# Nanobody variants against a trafficking protein particle complex subunit

Target, a trafficking protein particle complex subunit from Eumetazoa: MAVCVSVIGKENSPLYVWVGSGREELHLHYLAHTGLDVIQEKITSVTKTPGDTRDLYLGLLYATEEYKVFGYTTNTRIKFVIITDAANTTLRDNEIRMMFRRLHSLYTNVVCNPFYIPGHQISSREFDKGVAALVAGN

Starting nanobody, numbered sequentially along the chain: ELQLVESGGGLVQAGGSLTVSCAASGRTSNIRNMGWSRQAPGKERELVAVIYRDGSTEYADTVKGRFTISRDNAKNTLYLQMNSLKPEDTAMYYCAALWIEDGVYEYWGQGTQVTVSG

Folding the sequences together gives this model.
């Protein structure tokens, strides 16, 4: 089950963070921020021309005993992080990939709104409902 | 290799203040985010304060407004200033660091005991 969904702007500020009910928010924020750090260290240190146009989904970034942390980056340098329970057996890699595609679509709808200012916090009822539906779908 | 050593724990009366510190040594350049966790007897360890690489901070609701995390990069030392201490703050306090190299590694110190009486 997904326990955290994070959207991170191209200046690495958090645009949206969802944490599952009853979860330790601070711990999941810390793990999501570390996921961003992993994305940035790999992009900065390894290659100048990654195949990111083909491989927006980065897969598993890292795992702890309790959680698995997955990453995704858009061609506009927006980053998504999804965290699942480590013991989760119902969300396979293909389903995690589908969750990111849905999140990307939700994000695209936000930025296509002419009243949204890129780089600002996402404050949208439709986005909130979309994230709720995404995490409820297992 | 990274090593974390906490110090500054002790006995303090309710309403009092205490600062604990954590000295980091070894290959400290790979540290990204640091924090303080605590574990009270019979309870699970909980993260109470974090400081990110860019200097921004975050706190658990149970300590917000009373605790302040800070870092001295010149001394590779992490601090937790604890004010308005309550008996429920009694715990072993652990320094934590996330190290990034070819993976993510979590490092912990041995802990320092804080006991709040009254």
């Amino acid at each position: 089950m997904a326990v955290c969904v994070s959207v991170i702007g191209k200046e690495n500020s958090p645009l949206y963070v969802w944490v599952g009910s009853g979860r330790e928010e601070l711990h999941l924020h810390y793990l999501a921020h570390t996921g961003l750090d992993v994305i940035q260290e790999k992009i900065t240190s390894v290659t100048k021309t990654p195949g990111d146009t083909r491989d927006l989904y980065l897969g598993l970034l890292y795992a702890t005993e309790e959680y698995k942390v997955f990453g995704y980056t858009t061609n506009t340098r927006i980053k998504f992080v999804i965290i699942t329970d480590a013991a989760n057996t119902t969300l396979r890699d293909n389903e995690i990939r589908m969750m990111f595609r849905r999140l990307h679509s939700l994000y695209t709808n936000v930025v296509c709104n002419p009243f949204y200012i890129p780089g600002h916090q996402i404050s949208s009822r439709e986005f909130d409902k979309g994230v709720a539906a995404l995490v409820a779908g297992n | 290799e990274l090593q974390l050593v906490e110090s500054g724990g002790g006995l303090v009366q309710a309403g009092g203040s205490l600062t604990v510190s954590c000295a980091a040594s070894g290959r400290t350049s790979n540290i990204r985010n640091m924090g303080w966790s605590r574990q009270a007897p019979g309870k699970e360890r909980e993260l109470v304060a974090v400081i990110y690489r860019d200097g921004s901070t975050e706190y658990a609701d149970t300590v917000k407004g009373r605790f302040t995390i800070s870092r001295d990069n010149a001394k590779n030392t992490l601090y937790l200033q604890m004010n308005s201490l309550k008996p429920e703050d009694t715990a072993m306090y652990y320094c934590a660091a996330l190290w990034i190299e070819d993976g993510v590694y979590e490092y912990w110190g041995q802990g320092t005991q804080v006991t709040v009486s009254g």

All structures and outcomes here come from computational prediction, and none is measured.

## CDR3 and the edge of CDR2

The first trial, p.Leu98Phe, changes a CDR3 leucine that rests against the target's helical residues Tyr30 and Thr34. The mutation may render the binder more potent than the starting design, and it becomes the baseline. Phe98 keeps both contacts and adds target Leu31, Tyr62 and Thr64, although binder Val104 loses Thr34. The larger ring probably fills space between the helix and the nearby strand and loop.

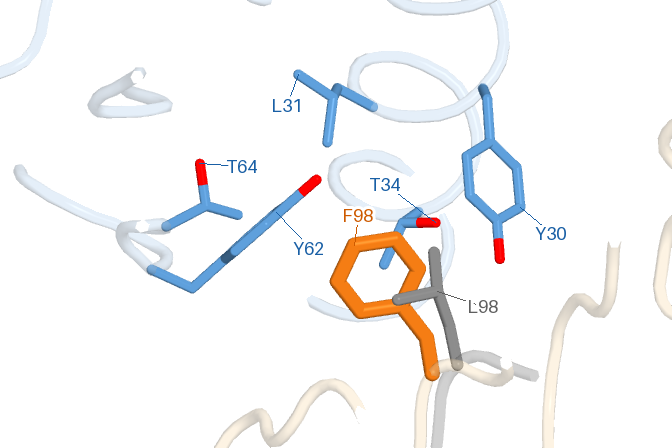
p.Leu98Phe, with the old side chain gray, the new one orange, and target Tyr30, Leu31, Thr34, Tyr62 and Thr64 blue. These views use one predicted model apiece and draw its polar contacts as dashes; the description keeps to bonds found in a majority of the models.

In CDR3, p.Glu106Ser shortens a glutamate that only grazes target Tyr30 and Thr64. It makes for a far worse predicted binder. Ser106 has no stable target contact, and binder Phe98 loses Thr64. The glutamate may help position that ring, though such small contact changes hardly explain so large a loss.

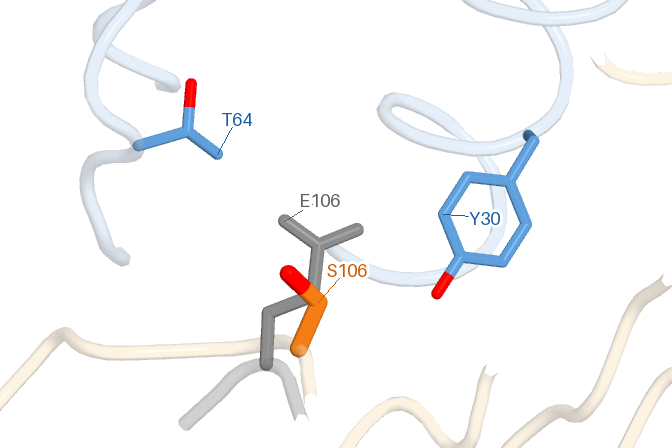
p.Glu106Ser, shown with target Tyr30 and Thr64.

Next, p.Tyr59Arg replaces a CDR2 tyrosine that just reaches target Leu26. Predicted binding stays about level with the baseline, which is retained. The arginine is equally distant from Leu26, so its charge probably has little to act on.

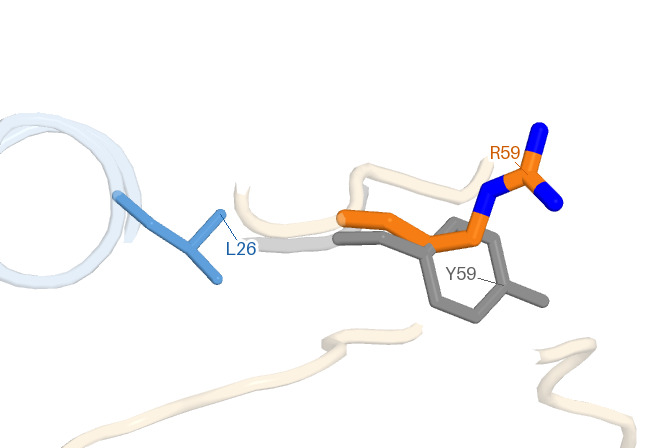
p.Tyr59Arg, shown with target Leu26.

Back in CDR3, p.Ile100Lys alters a residue that lightly brushes target Thr34, Asp37, Val38 and Glu41. It may leave the binder less potent than the baseline. Lys100 lies against Glu41 and forms a salt bridge with it, but binder Asn33 loses its hydrogen bond to target Asp37. The new charge pair may not repay the loss of that bond and of a hydrophobic side chain.

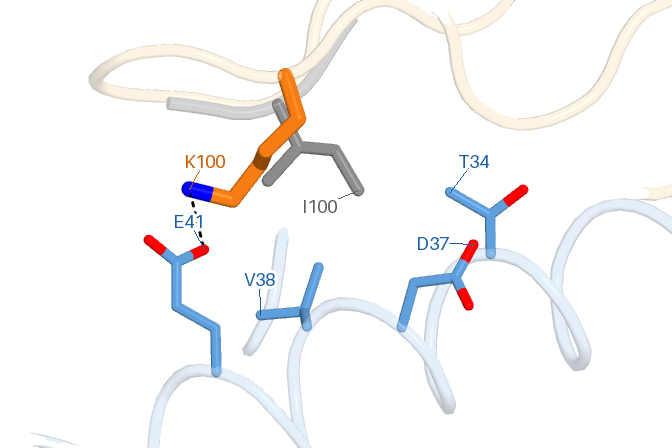
p.Ile100Lys, shown with target Thr34, Asp37, Val38 and Glu41.

## CDR2 beside target Tyr30 and His33

The mutation p.Tyr52Phe removes the hydroxyl from a ring that sits against target Tyr30 and His33. It makes for a worse binder in the prediction. Phe52 keeps both partners, so the contacts do not explain the result, although the hydroxyl's polarity may suit this spot.

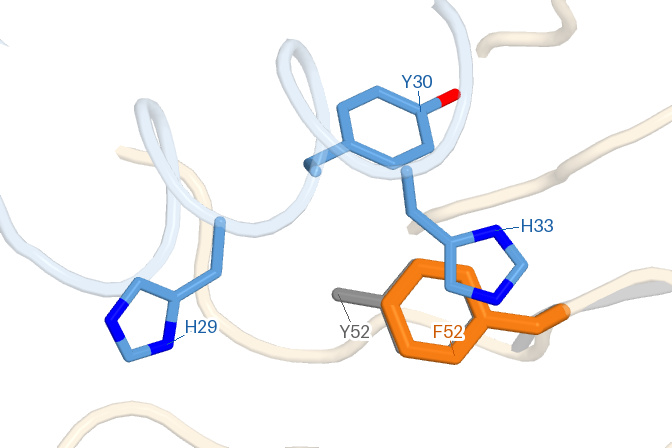
p.Tyr52Phe, shown with target His29, Tyr30 and His33.

With p.Tyr52Leu, the same ring beside Tyr30 and His33 gives way to a branched aliphatic group. Relative to the baseline, predicted binding deteriorates sharply, and Tyr52 stays. Leu52 reaches only His33. Together, the two substitutions suggest that the flat ring and its hydroxyl each contribute.

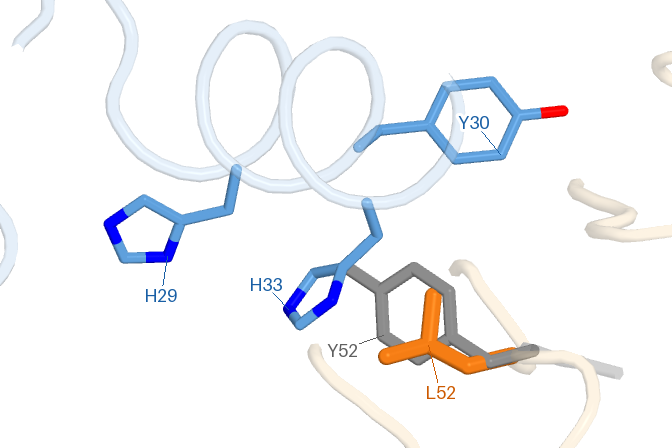
p.Tyr52Leu, shown with target His29, Tyr30 and His33.

## CDR3 and CDR1 along the target helix

The trial of p.Phe98Arg puts a charge where the ring meets target Tyr30, Leu31, Thr34, Tyr62 and Thr64. This may render the binder less potent than the baseline. Arg98 holds only Tyr30 and Thr34. Binder Arg32 and Ile100 gain contact with target Asp37, while the framework's Leu47 loses target His27. A flexible, charged side chain seems a poor match for this uncharged, partly aromatic patch.

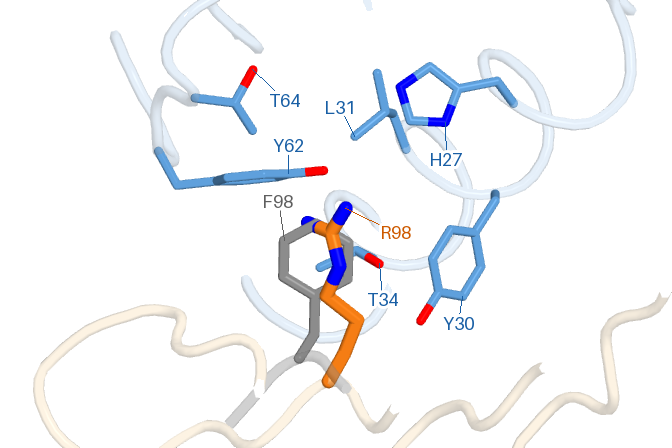
p.Phe98Arg, shown with target His27, Tyr30, Leu31, Thr34, Tyr62 and Thr64.

Further along CDR3, p.Glu101Gly removes a side chain that has no lasting contact with the target. It makes for a better predicted binder and joins Phe98 in the baseline. Gly101 has no stable contact either, but binder Ile100 now meets target Asp37, and binder Val104 meets target Val38. Glycine may let the loop settle closer, and removing a negative charge may ease repulsion from the target's Asp37 and Glu41.

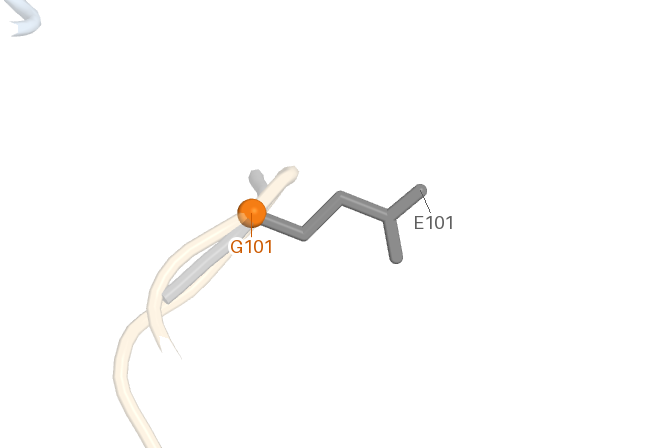
p.Glu101Gly, with no target residue near enough to be drawn.

In CDR1, p.Asn33Leu replaces an asparagine that leans on target Tyr30 and hydrogen-bonds to Thr34 and Asp37. Modelled binding deteriorates relative to the baseline. Leu33 touches target Tyr30, His33 and Thr34 but makes neither hydrogen bond. The two side chains are similar in shape, so the polar amide is probably what matters.

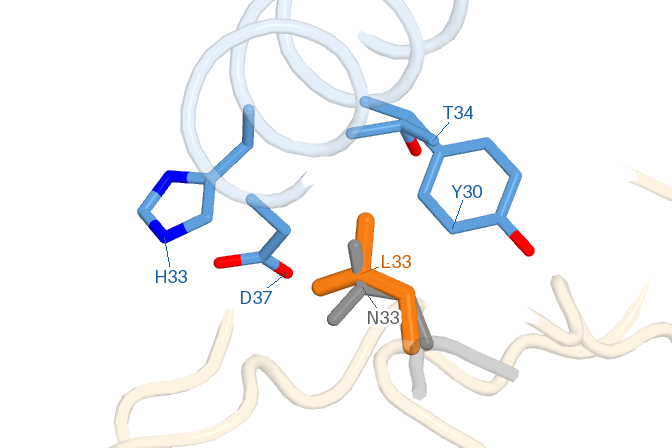
p.Asn33Leu, shown with target Tyr30, His33, Thr34 and Asp37.

The reversion p.Phe98Leu, now alongside Gly101, replaces the ring spanning target Tyr30, Leu31, Thr34, Tyr62 and Thr64. It is expected to render the binder less potent, so Phe98 remains. Leucine again reaches only Tyr30 and Thr34, and binder Val104 loses target Val38. The ring's wider reach likely explains its advantage over both leucine and arginine.

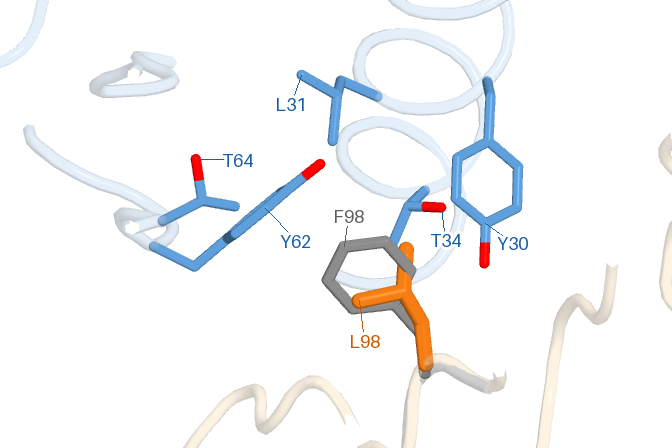
p.Phe98Leu, shown with target Tyr30, Leu31, Thr34, Tyr62 and Thr64.

The mutation p.Val104Ala trims a CDR3 side chain lying against target Val38 and Tyr62. It makes for an essentially unchanged predicted binder and is not carried forward. Ala104 keeps only Tyr62, and binder Arg32 loses its salt bridge to target Glu41. Neither lost interaction appears to count for much here.

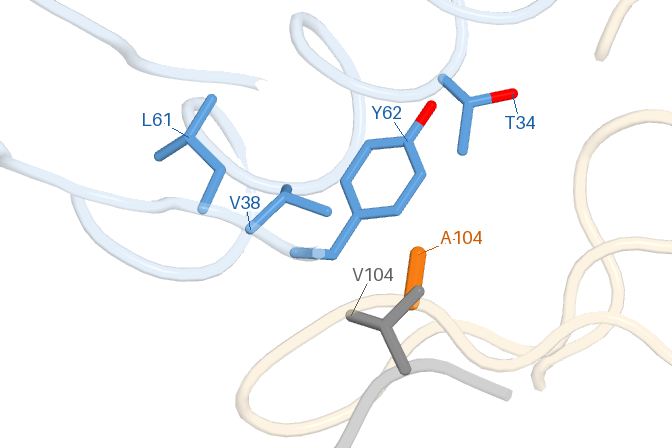
p.Val104Ala, shown with target Thr34, Val38, Leu61 and Tyr62.

## Around target Leu26, His29 and Tyr30

In CDR2, p.Tyr59Val puts a small branched residue in place of the tyrosine that skims target Leu26. Predicted binding persists about unchanged, and the baseline stands. Valine also just reaches Leu26, suggesting that the ring adds little.

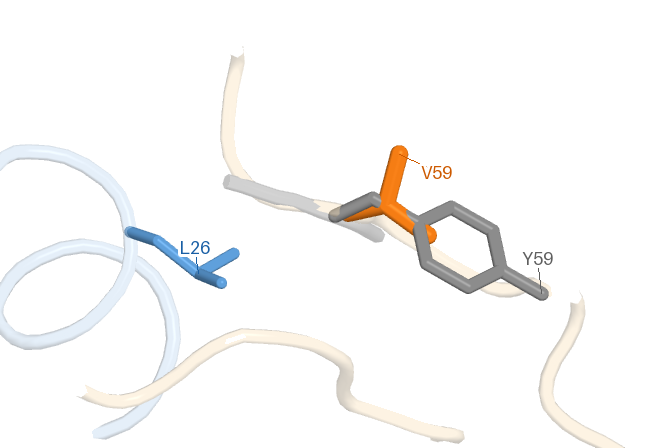
p.Tyr59Val, shown with target Leu26.

The same marginal neighbour of Leu26 changes again in p.Tyr59Arg, this time with Gly101 present. The mutation may leave the binder about as potent as the baseline, which keeps Tyr59. Arginine still only grazes Leu26, consistent with a peripheral position that tolerates different sizes and charges.

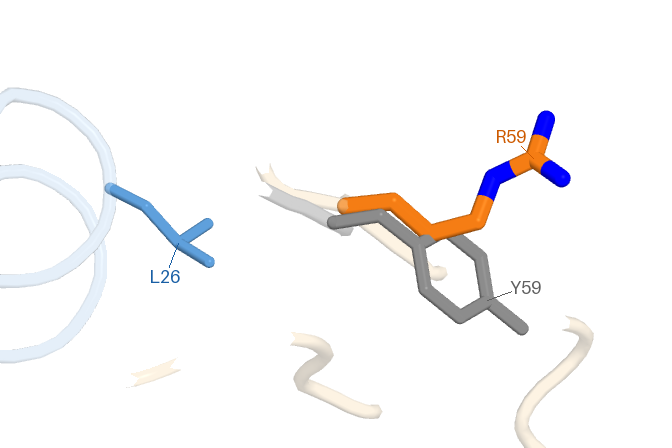
p.Tyr59Arg, shown with target Leu26.

At the start of CDR3, p.Ala97Asn enlarges a residue in faint contact with target Tyr30. It makes for a worse binder in the model. Asn97 makes no firmer contact with Tyr30, and binder Val104 loses target Val38. That contact seems dispensable in p.Val104Ala, so the cause may be a broader disturbance of the loop by the larger, polar side chain.

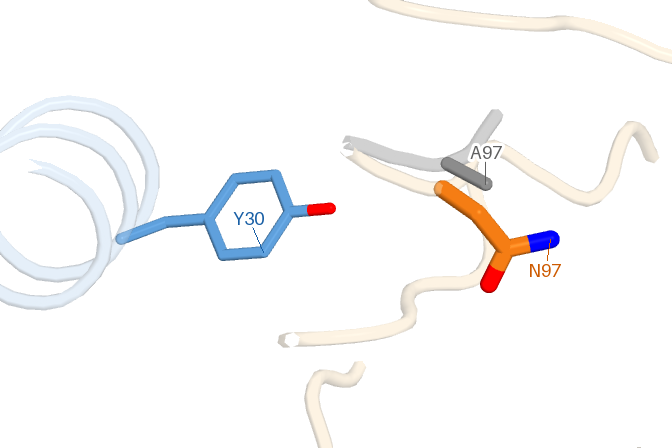
p.Ala97Asn, shown with target Tyr30.

The trial of p.Glu58Ser shortens a CDR2 glutamate that lies along target Leu26 and His29 and hydrogen-bonds to the latter. Computed binding holds roughly steady, and the baseline keeps Glu58. Ser58 merely brushes Leu26, and binder Val50 loses its own contact with that residue. These interactions apparently add little, perhaps because water can replace the hydrogen bond.

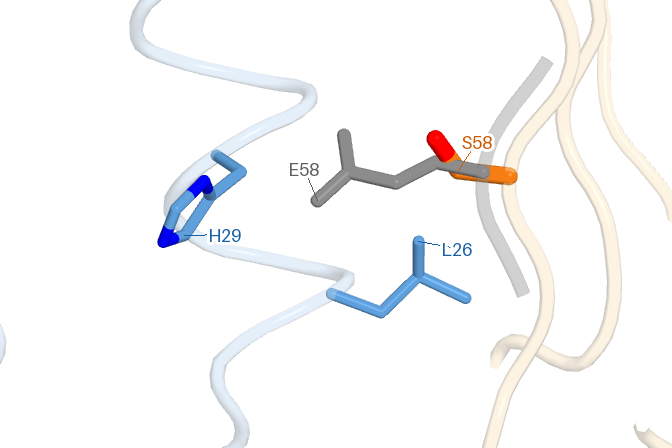
p.Glu58Ser, shown with target Leu26 and His29.

## CDR1 facing target Glu41 and Tyr30

The mutation p.Arg32Lys exchanges the basic residue that forms a salt bridge with target Glu41. It may render the binder about equally potent, so Arg32 stays in the baseline. Lys32 pairs with Glu41 too, suggesting that either positive group serves.

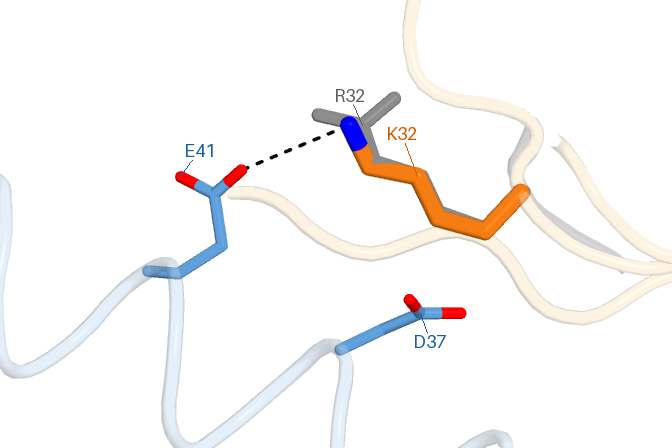
p.Arg32Lys, shown with target Asp37 and Glu41.

With p.Gly35Val, a side chain is added where glycine scarcely reaches target Tyr30. It makes for a better predicted binder and enters the baseline. Val35 sits against Tyr30, and binder Arg32 gains contact with target Asp37. The compact hydrophobic group probably fills a gap beside the aromatic ring.

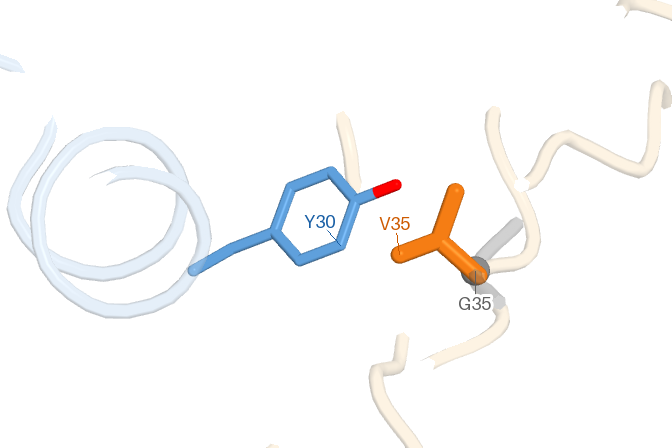
p.Gly35Val, shown with target Tyr30.

## The interface as a whole

The best design overall carries p.Gly35Val/p.Leu98Phe/p.Glu101Gly. It is predicted to bind far better than the starting nanobody, and its interface is modelled with confidence.

Final sequence: ELQLVESGGGLVQAGGSLTVSCAASGRTSNIRNMVWSRQAPGKERELVAVIYRDGSTEYADTVKGRFTISRDNAKNTLYLQMNSLKPEDTAMYYCAAFWIGDGVYEYWGQGTQVTVSG

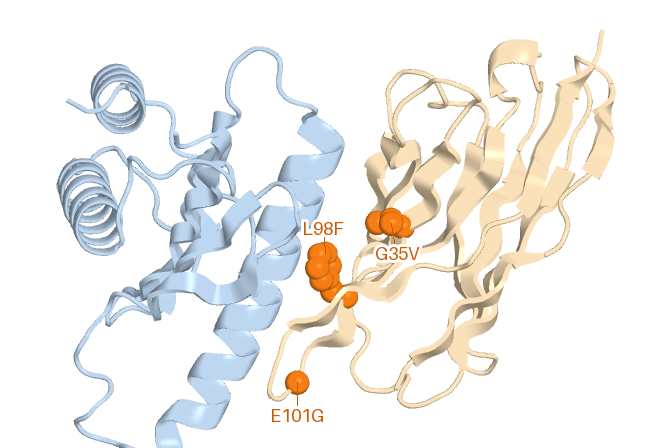
The final complex, with the target pale blue, the binder pale orange and the side chains that differ from the start as orange spheres.

The predictions favor a binder that surrounds target Tyr30, here with Asn33, Val35, Leu47, Val50 and Phe98. Among the residues tried, position 98 does best with an aromatic ring that extends to target Tyr62 and Thr64, and position 35 with a compact hydrophobic side chain. Position 33 prefers an amide that hydrogen-bonds to target Thr34 and Asp37. Position 52 prefers tyrosine, whose packing partner in the final model is target His33.

In the rest of CDR3, the predictions favor a small Ala97, a hydrophobic Ile100, a flexible Gly101 and retention of Glu106, even though several of these have little direct contact. Binder positions 58, 59 and 104 tolerate the substitutions tried, and position 32 accepts either arginine or lysine opposite target Glu41. The changes to avoid, on these predictions, are a positive charge at 98 or 100, a nonpolar replacement at 33, a larger polar residue at 97, loss of the hydroxyl at 52 and, above all, loss of that ring or shortening of Glu106 to serine.